The target is beta-phosphoglucomutase.

Target sequence: MIKAFLFDLDGVIVDTAIYHYQAWRQMANDLGFDITEEFNEKLKGISRMESLDIILQHGHLQLSEERKNELATRKNENYLQLVSKMTPADILPGVTDFFTQLKKNNIKTALGSVSKNAGLILERIGMLNDFDAIIDGNKIAKGKPDPEVFLKGAEELEVSPAECLVFEDAVAGVEAAKAGGMKAVGIGKKEVLTKADLVFENLVGVDIRVLIDDLNR

Starting minibinder sequence: GFDETIAFIRDQLENYDHPLATYIGFHQTLVNMILDTDDPKQRERARQLNRDANRHVLAAEARLNQ

Predicted complex (target, then binder):
Amino acid sequence: MIKAFLFDLDGVIVDTAIYHYQAWRQMANDLGFDITEEFNEKLKGISRMESLDIILQHGHLQLSEERKNELATRKNENYLQLVSKMTPADILPGVTDFFTQLKKNNIKTALGSVSKNAGLILERIGMLNDFDAIIDGNKIAKGKPDPEVFLKGAEELEVSPAECLVFEDAVAGVEAAKAGGMKAVGIGKKEVLTKADLVFENLVGVDIRVLIDDLNR
Amino acid sequence: GFDETIAFIRDQLENYDHPLATYIGFHQTLVNMILDTDDPKQRERARQLNRDANRHVLAAEARLNQ
């Protein structure tokens, strides 16, 4: 019944949070102050401009909208430079073995990311050819929890939503999968990802045949 | 000008004690200079002094929280 696996990028295949933190920290350091990883936890799930406001408040700075836009642009450019240096070492635990299993079992694969940088990241980590379809922020009008990204993935793979299994680490992403009529595996904490059909901390040791069998029950 | 502002703030940081709000003012002024200059050498001079200004901000904050 399940014929296709659809993957979010961030938090499932790679973790780009460290590179967002490094780019924000570089901006803060250029402005004479510092931010810690602990502080950066407050920024997860928050928009870029809201994150900038929180960082500037931390640094005791008030800047015009024009200067804030310039800083946000520079942060994004630095972030892209950091991700351009990513390697296969950035692949999250268990992912490489999991994709080896997918190939052996002829499971169709798609990436479903709201990021406009998914292609670059996949190329740098050596996984561009591991996906039969890549749906990223350049191909969608609506972000998660809207199901568009996953529905377009299913369409491109020529499978029905009922034949799809989505892998997601975020509540909004699980909601997108369910809204699209798909099953969802959460990567993270079960108490957070309550609407997922199954939850794993990561993909280490996850057997595809066992996983599909569990979902059929 | 740039050189005069750097010299003034350096003197204030090195030779005087100030309340938190004054150190924040120095920090803000130096950030504006960092963002406004096209000269990499001037920018680095402002950045170096601004790190010192921020250390004073943090120290002044710590005293207020005691």
């Amino acid at each position: 019944m399940i014929k296709a696996f659809l993957f979010d990028l961030d938090g499932v295949i790679v973790d780009t949070a460290i590179y967002h933190y490094q780019a924000w920290r570089q901006m803060a350091n250029d402005l004479g102050f510092d931010i810690t990883e602990e502080f950066n936890e407050k920024l997860k799930g928050i928009s870029r401009m809201e994150s900038l406001d929180i960082i500037l408040q931390h640094g005791h700075l008030q800047l015009s909208e024009e200067r804030k836009n310039e800083l946000a642009t520079r942060k994004n450019e630095n972030y892209l430079q950091l991700v351009s240096k990513m390697t296969p070492a950035d692949i999250l635990p268990g992912v490489t073995d999991f994709f080896t299993q997918l190939k052996k079992n002829n499971i169709k694969t798609a990436l479903g990311s709201v990021s406009k940088n998914a292609g670059l990241i996949l190329e740098r980590i050596g996984m561009l050819n591991d996906f039969d379809a890549i749906i990223d922020g350049n191909k969608i009008a609506k972000g998660k929890p809207d199901p568009e990204v996953f529905l377009k993935g299913a369409e491109e793979l020529e499978v029905s939503p009922a034949e799809c299994l989505v892998f997601e680490d975020a509540v909004a992403g699980v909601e997108a999968a369910k809204a699209g009529g798909m099953k969802a595996v959460g990567i993270g904490k079960k108490e957070v990802l309550t609407k997922a059909d199954l939850v794993f901390e990561n993909l280490v040791g996850v057997d595809i045949r066992v996983l599909i069998d569990d979902l059929n029950r | 000008g740039f050189d005069e502002t750097i010299a003034f703030i350096r003197d204030q940081l090195e030779n005087y004690d100030h309340p938190l709000a004054t150190y924040i003012g120095f920090h803000q002024t130096l950030v504006n200079m960092i963002l406004d200059t096209d000269d990499p050498k001037q920018r680095e001079r402002a950045r170096q002094l601004n790190r010192d200004a921020n250390r004073h901000v943090l120290a002044a904050e710590a005293r207020l929280n005691q």

All structures and binding outcomes here are computed predictions, not experimental measurements.

## Step 1: V57->N

Binder V57, in helix 3, rests against H60 in a target loop. What does V57->N do?

Prediction: The modelled interface deteriorates sharply, and the starting design remains the baseline. No reliable bound structure emerges, but a polar amide is probably a poor substitute for valine's nonpolar surface against the histidine ring.

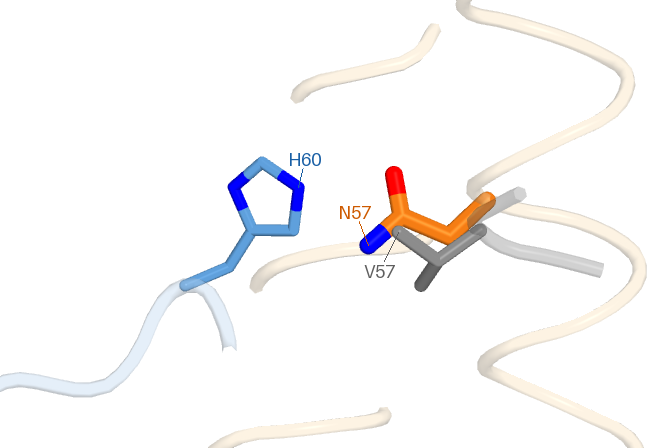
Binder mutation V57->N beside target H60, with the old side chain in gray, the new one in orange and target residues in blue. In every panel, a dashed line is a polar contact in that particular model; some don't hold up in repeat predictions, and the text doesn't count them.

## Step 2: I24->Y and N32->V

In binder helix 2, I24 touches target H60, and N32 hydrogen bonds to target R67. How do I24->Y and N32->V fare together?

Prediction: The pair underperforms the baseline in silico and is dropped. Its contacts are uncertain. Tyrosine may crowd the target loop, and valine's side chain cannot hydrogen bond, so either mutation could be responsible.

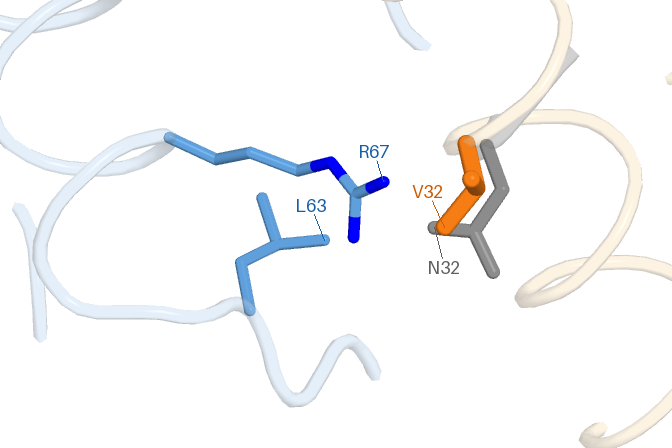
Binder mutation N32->V with target L63 and R67.

## Step 3: Q28->W

Binder Q28, in helix 2, hydrogen bonds to the backbone of target Q62. What follows from Q28->W?

Prediction: The modelled interaction gets much weaker, so glutamine stays. The variant cannot be placed with confidence. A rigid, bulky indole probably cannot reproduce the bond that a flexible glutamine makes to the loop.

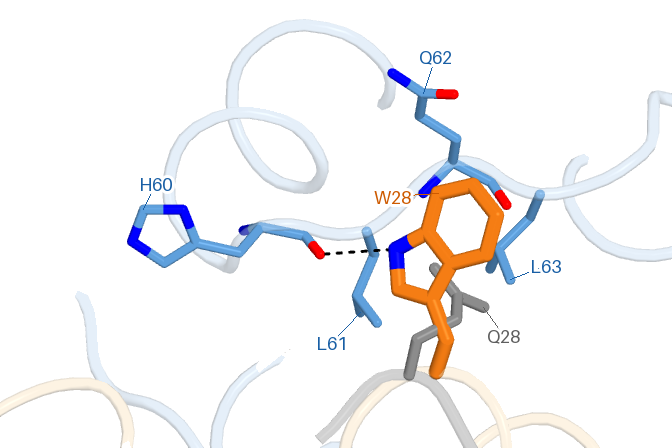
Binder mutation Q28->W with target H60, L61, Q62 and L63.

## Step 4: E61->Y

Binder E61, in helix 3, forms a hydrogen bond with target H60. How does E61->Y compare?

Prediction: This variant underperforms in silico, leaving the baseline unchanged. Its bound arrangement is unclear, though a carboxylate plausibly suits histidine better than a large, neutral phenol does.

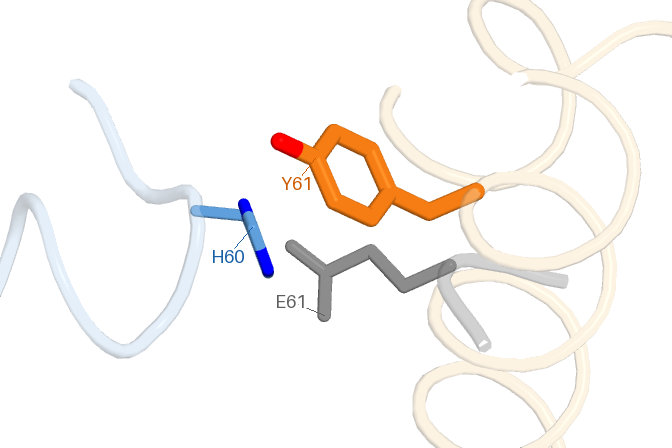
Binder mutation E61->Y with target H60.

## Step 5: I24->L

Binder I24 lies against target H60. What happens with I24->L, which keeps the size and nonpolar character?

Prediction: The modelled interface deteriorates, and isoleucine is retained. There is no dependable structure to inspect, but leucine branches farther from the backbone, which suggests that shape matters here as well as hydrophobicity.

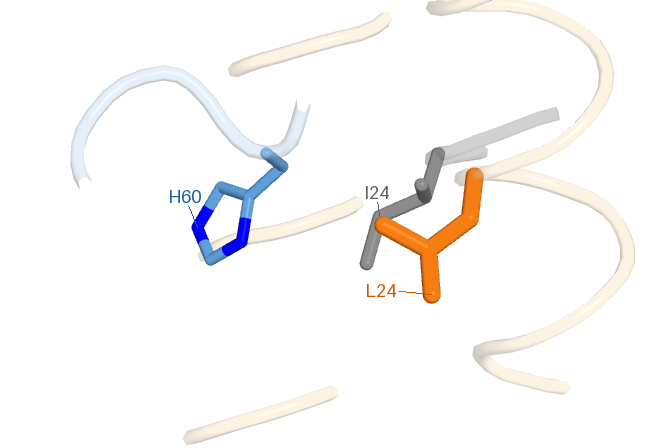
Binder mutation I24->L with target H60.

## Step 6: I24->N

The mutation I24->N puts a polar side chain where binder isoleucine meets target H60. What is the effect?

Prediction: The design underperforms the baseline by a wide margin in silico and is set aside. Its position on the target is unresolved. Taken with the leucine result, this suggests that altering the shape is costly and giving up nonpolar character is costlier.

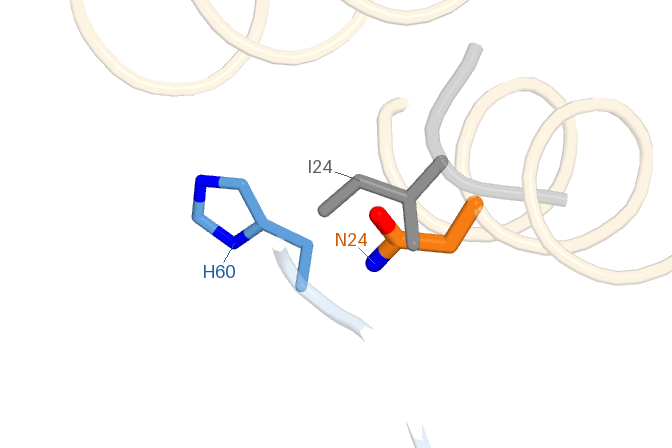
Binder mutation I24->N with target H60.

## Step 7: K41->D

Binder K41, in helix 3, has no consistent contact with the target. What does reversing its charge with K41->D do?

Prediction: The modelled interaction gets stronger, and K41->D joins the baseline. Aspartate makes no lasting contact either, so contacts do not explain the gain. An effect on overall charge or helix stability is possible.

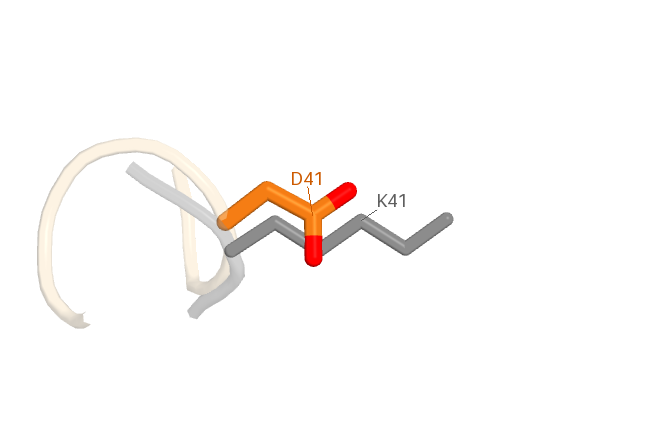
Binder mutation K41->D, with no target residue near enough to draw.

## Step 8: N54->D and E61->M

In binder helix 3, N54 touches target G32 and F33 and hydrogen bonds to the G32 backbone, while binder E61 bonds to target H60. What comes of combining N54->D with E61->M?

Prediction: The modelled interface deteriorates severely, and neither mutation is kept. No trustworthy complex is obtained. Aspartate lacks asparagine's hydrogen bond donor and methionine lacks glutamate's carboxylate, so both polar links may suffer, but their effects cannot be separated.

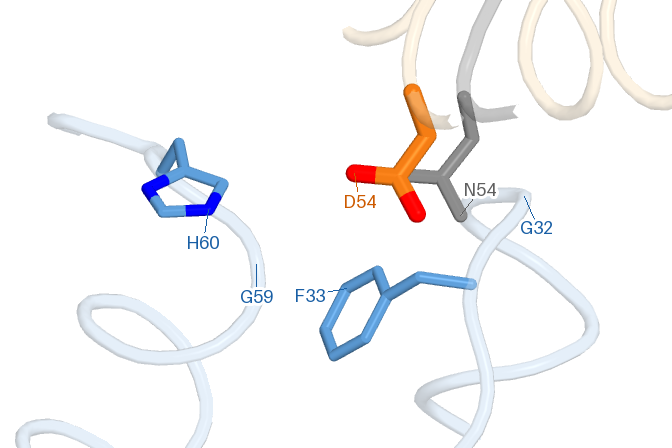
Binder mutation N54->D with target G32, F33, G59 and H60.

## Step 9: N50->T and R51->V

Binder N50 hydrogen bonds to the backbone of target L31, and its helix 3 neighbor R51 only grazes target G32. How does the design respond to N50->T plus R51->V?

Prediction: It outperforms the baseline in silico, and both mutations carry forward. Both new side chains sit against target G32. The original bond to target L31 disappears, as does the bond from binder R47 to the target D30 backbone, and binder N54 loses its bond and packing with target G32.

Glycine leaves its backbone exposed, so a close fit by compact side chains may outweigh the lost bonds. Neither mutation can be credited alone.

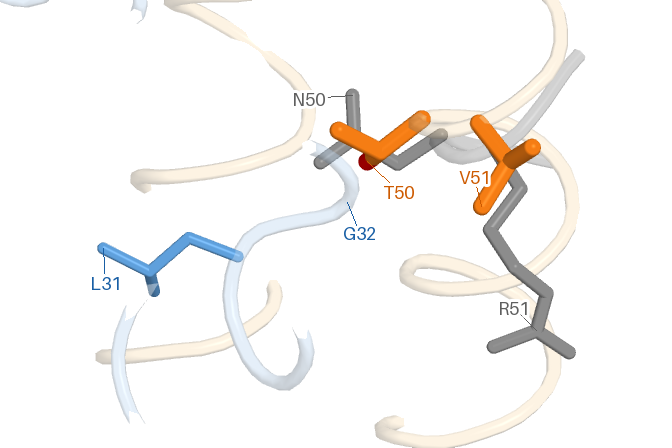
Binder mutations N50->T and R51->V with target L31 and G32.

## Step 10: D36->S and V51->F

Binder D36, in helix 2, forms a salt bridge with target R67, and binder V51 touches target G32. What do D36->S and V51->F do together?

Prediction: The modelled interaction gets weaker, so the baseline stands. Serine hydrogen bonds to target R67, and phenylalanine reaches target N29, G32 and F33. The broader contact may fail to repay the lost charge pairing, or the ring itself may fit awkwardly.

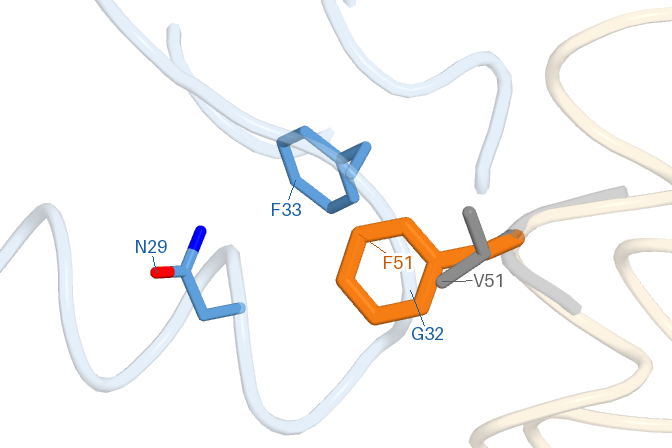
Binder mutation V51->F with target N29, G32 and F33.

## Step 11: L35->Y

Binder L35, in helix 2, nestles among target L31, L63 and R67, and its backbone hydrogen bonds to that arginine. How does L35->Y fare?

Prediction: Tyrosine underperforms leucine in silico and is not adopted. It keeps the contacts with target L31 and R67 but loses L63. Binder D36 also loses its salt bridge, and binder T50 and V51 no longer rest on target G32. The larger ring probably shifts the binder enough to disturb both contacting helices.

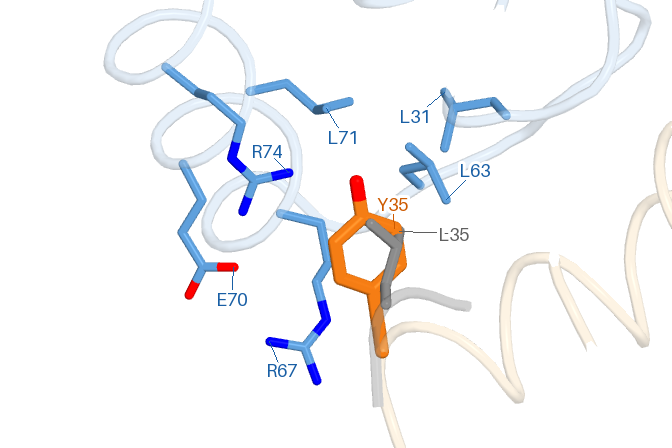
Binder mutation L35->Y with target L31, L63, R67, E70, L71 and R74.

## Step 12: T50->A

Binder T50 sits against target G32. What happens when T50->A trims it to a methyl group?

Prediction: The modelled interface improves, making this the new baseline. Alanine only brushes target L31 and G32. Binder H27 gains contact with target F33 while losing its bond to the target G59 backbone, and binder E61 packs against target H60 as binder V57 ceases to. The smaller side chain may let the helices settle into a better overall fit.

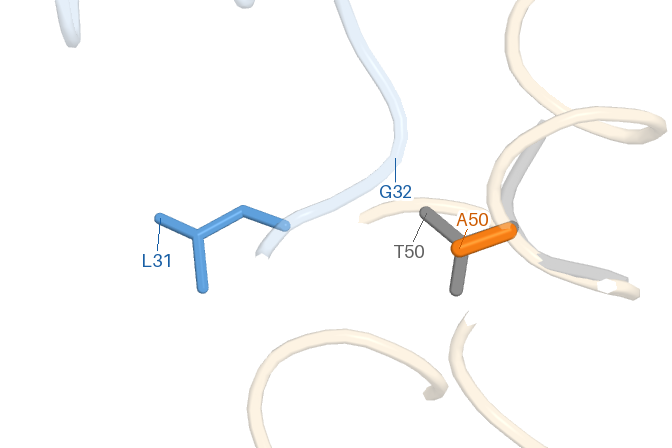
Binder mutation T50->A with target L31 and G32.

## Step 13: G25->A and N32->D

In binder helix 2, G25 has no regular target partner, while N32 hydrogen bonds to target R67. What results from G25->A with N32->D?

Prediction: The modelled interaction is about as strong as before, and the baseline is kept. Alanine makes no stable contact, and aspartate merely skims target L63 instead of pairing with target R67. The asparagine's bond may therefore contribute little.

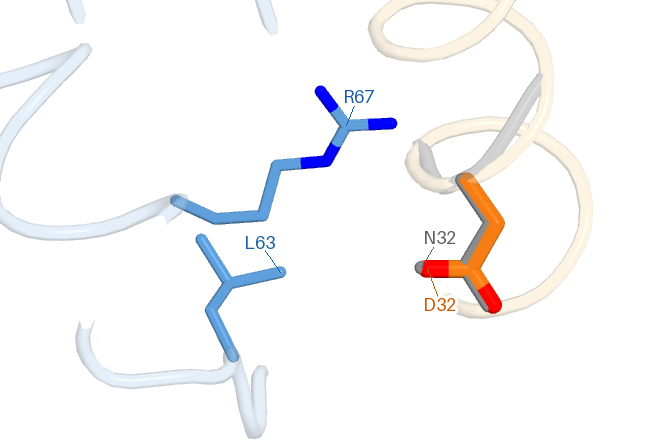
Binder mutation N32->D with target L63 and R67.

## Step 14: L64->A

Binder L64, late in helix 3, makes no sustained target contact. How does L64->A compare?

Prediction: It performs about level with the baseline in silico and is not carried forward. Alanine also finds no steady partner, consistent with a position outside the interface.

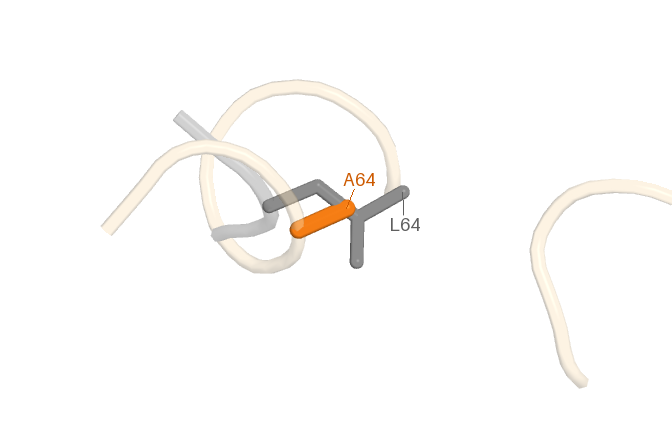
Binder mutation L64->A, with no target residue close enough to show.

## Step 15: N32->D and L64->A

Binder N32 bonds to target R67, whereas binder L64 has no persistent partner. What happens when N32->D accompanies L64->A?

Prediction: The modelled interface holds roughly steady, and the baseline stays. Aspartate again lightly touches target L63, alanine remains unengaged, and the backbone of binder L35 gains a hydrogen bond to target R67. That bond could offset the lost one, although step 13 suggests little compensation is needed.

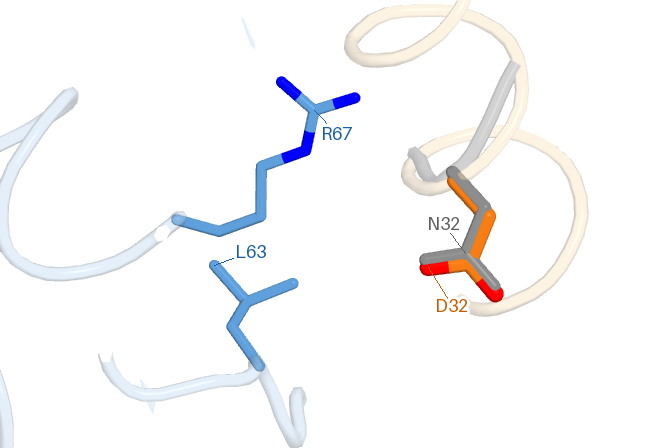
Binder mutation N32->D beside target L63 and R67.

## What this target wants

The best design comes from step 12 and carries K41->D, N50->A and R51->V relative to the start, which it far outperforms in silico. Its interface is predicted with confidence.

Final sequence: GFDETIAFIRDQLENYDHPLATYIGFHQTLVNMILDTDDPDQRERARQLAVDANRHVLAAEARLNQ

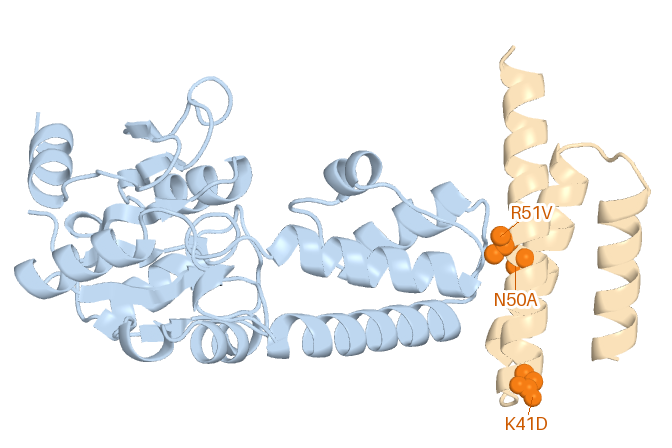
The final complex, with the target in pale blue, the binder in pale orange and side chains that differ from the start as orange spheres.

The predictions favor a nonpolar core on binder helix 2, where V31, I34 and L35 together cover target L31, L61 and L63. Polar partners flank it: binder H27 and Q28 bond to the backbones of target L31 and Q62, respectively, and acidic binder D36 pairs with target R67. Target H60 appears best served by isoleucine at binder position 24 and glutamate at 61.

Near target G32, the predictions favor compact side chains, with alanine at binder position 50 and valine at 51. On either side, binder R47 meets target D30 and binder N54 meets target F33. Aspartate is preferred at binder position 41 and tolerated at 32, while position 64 tolerates alanine.

They argue against tryptophan at binder position 28, tyrosine at 35 or 61, asparagine at 24 or 57, and even leucine at 24. Overall, the modelled site seems to reward a close fit more than added bulk or the preservation of every hydrogen bond.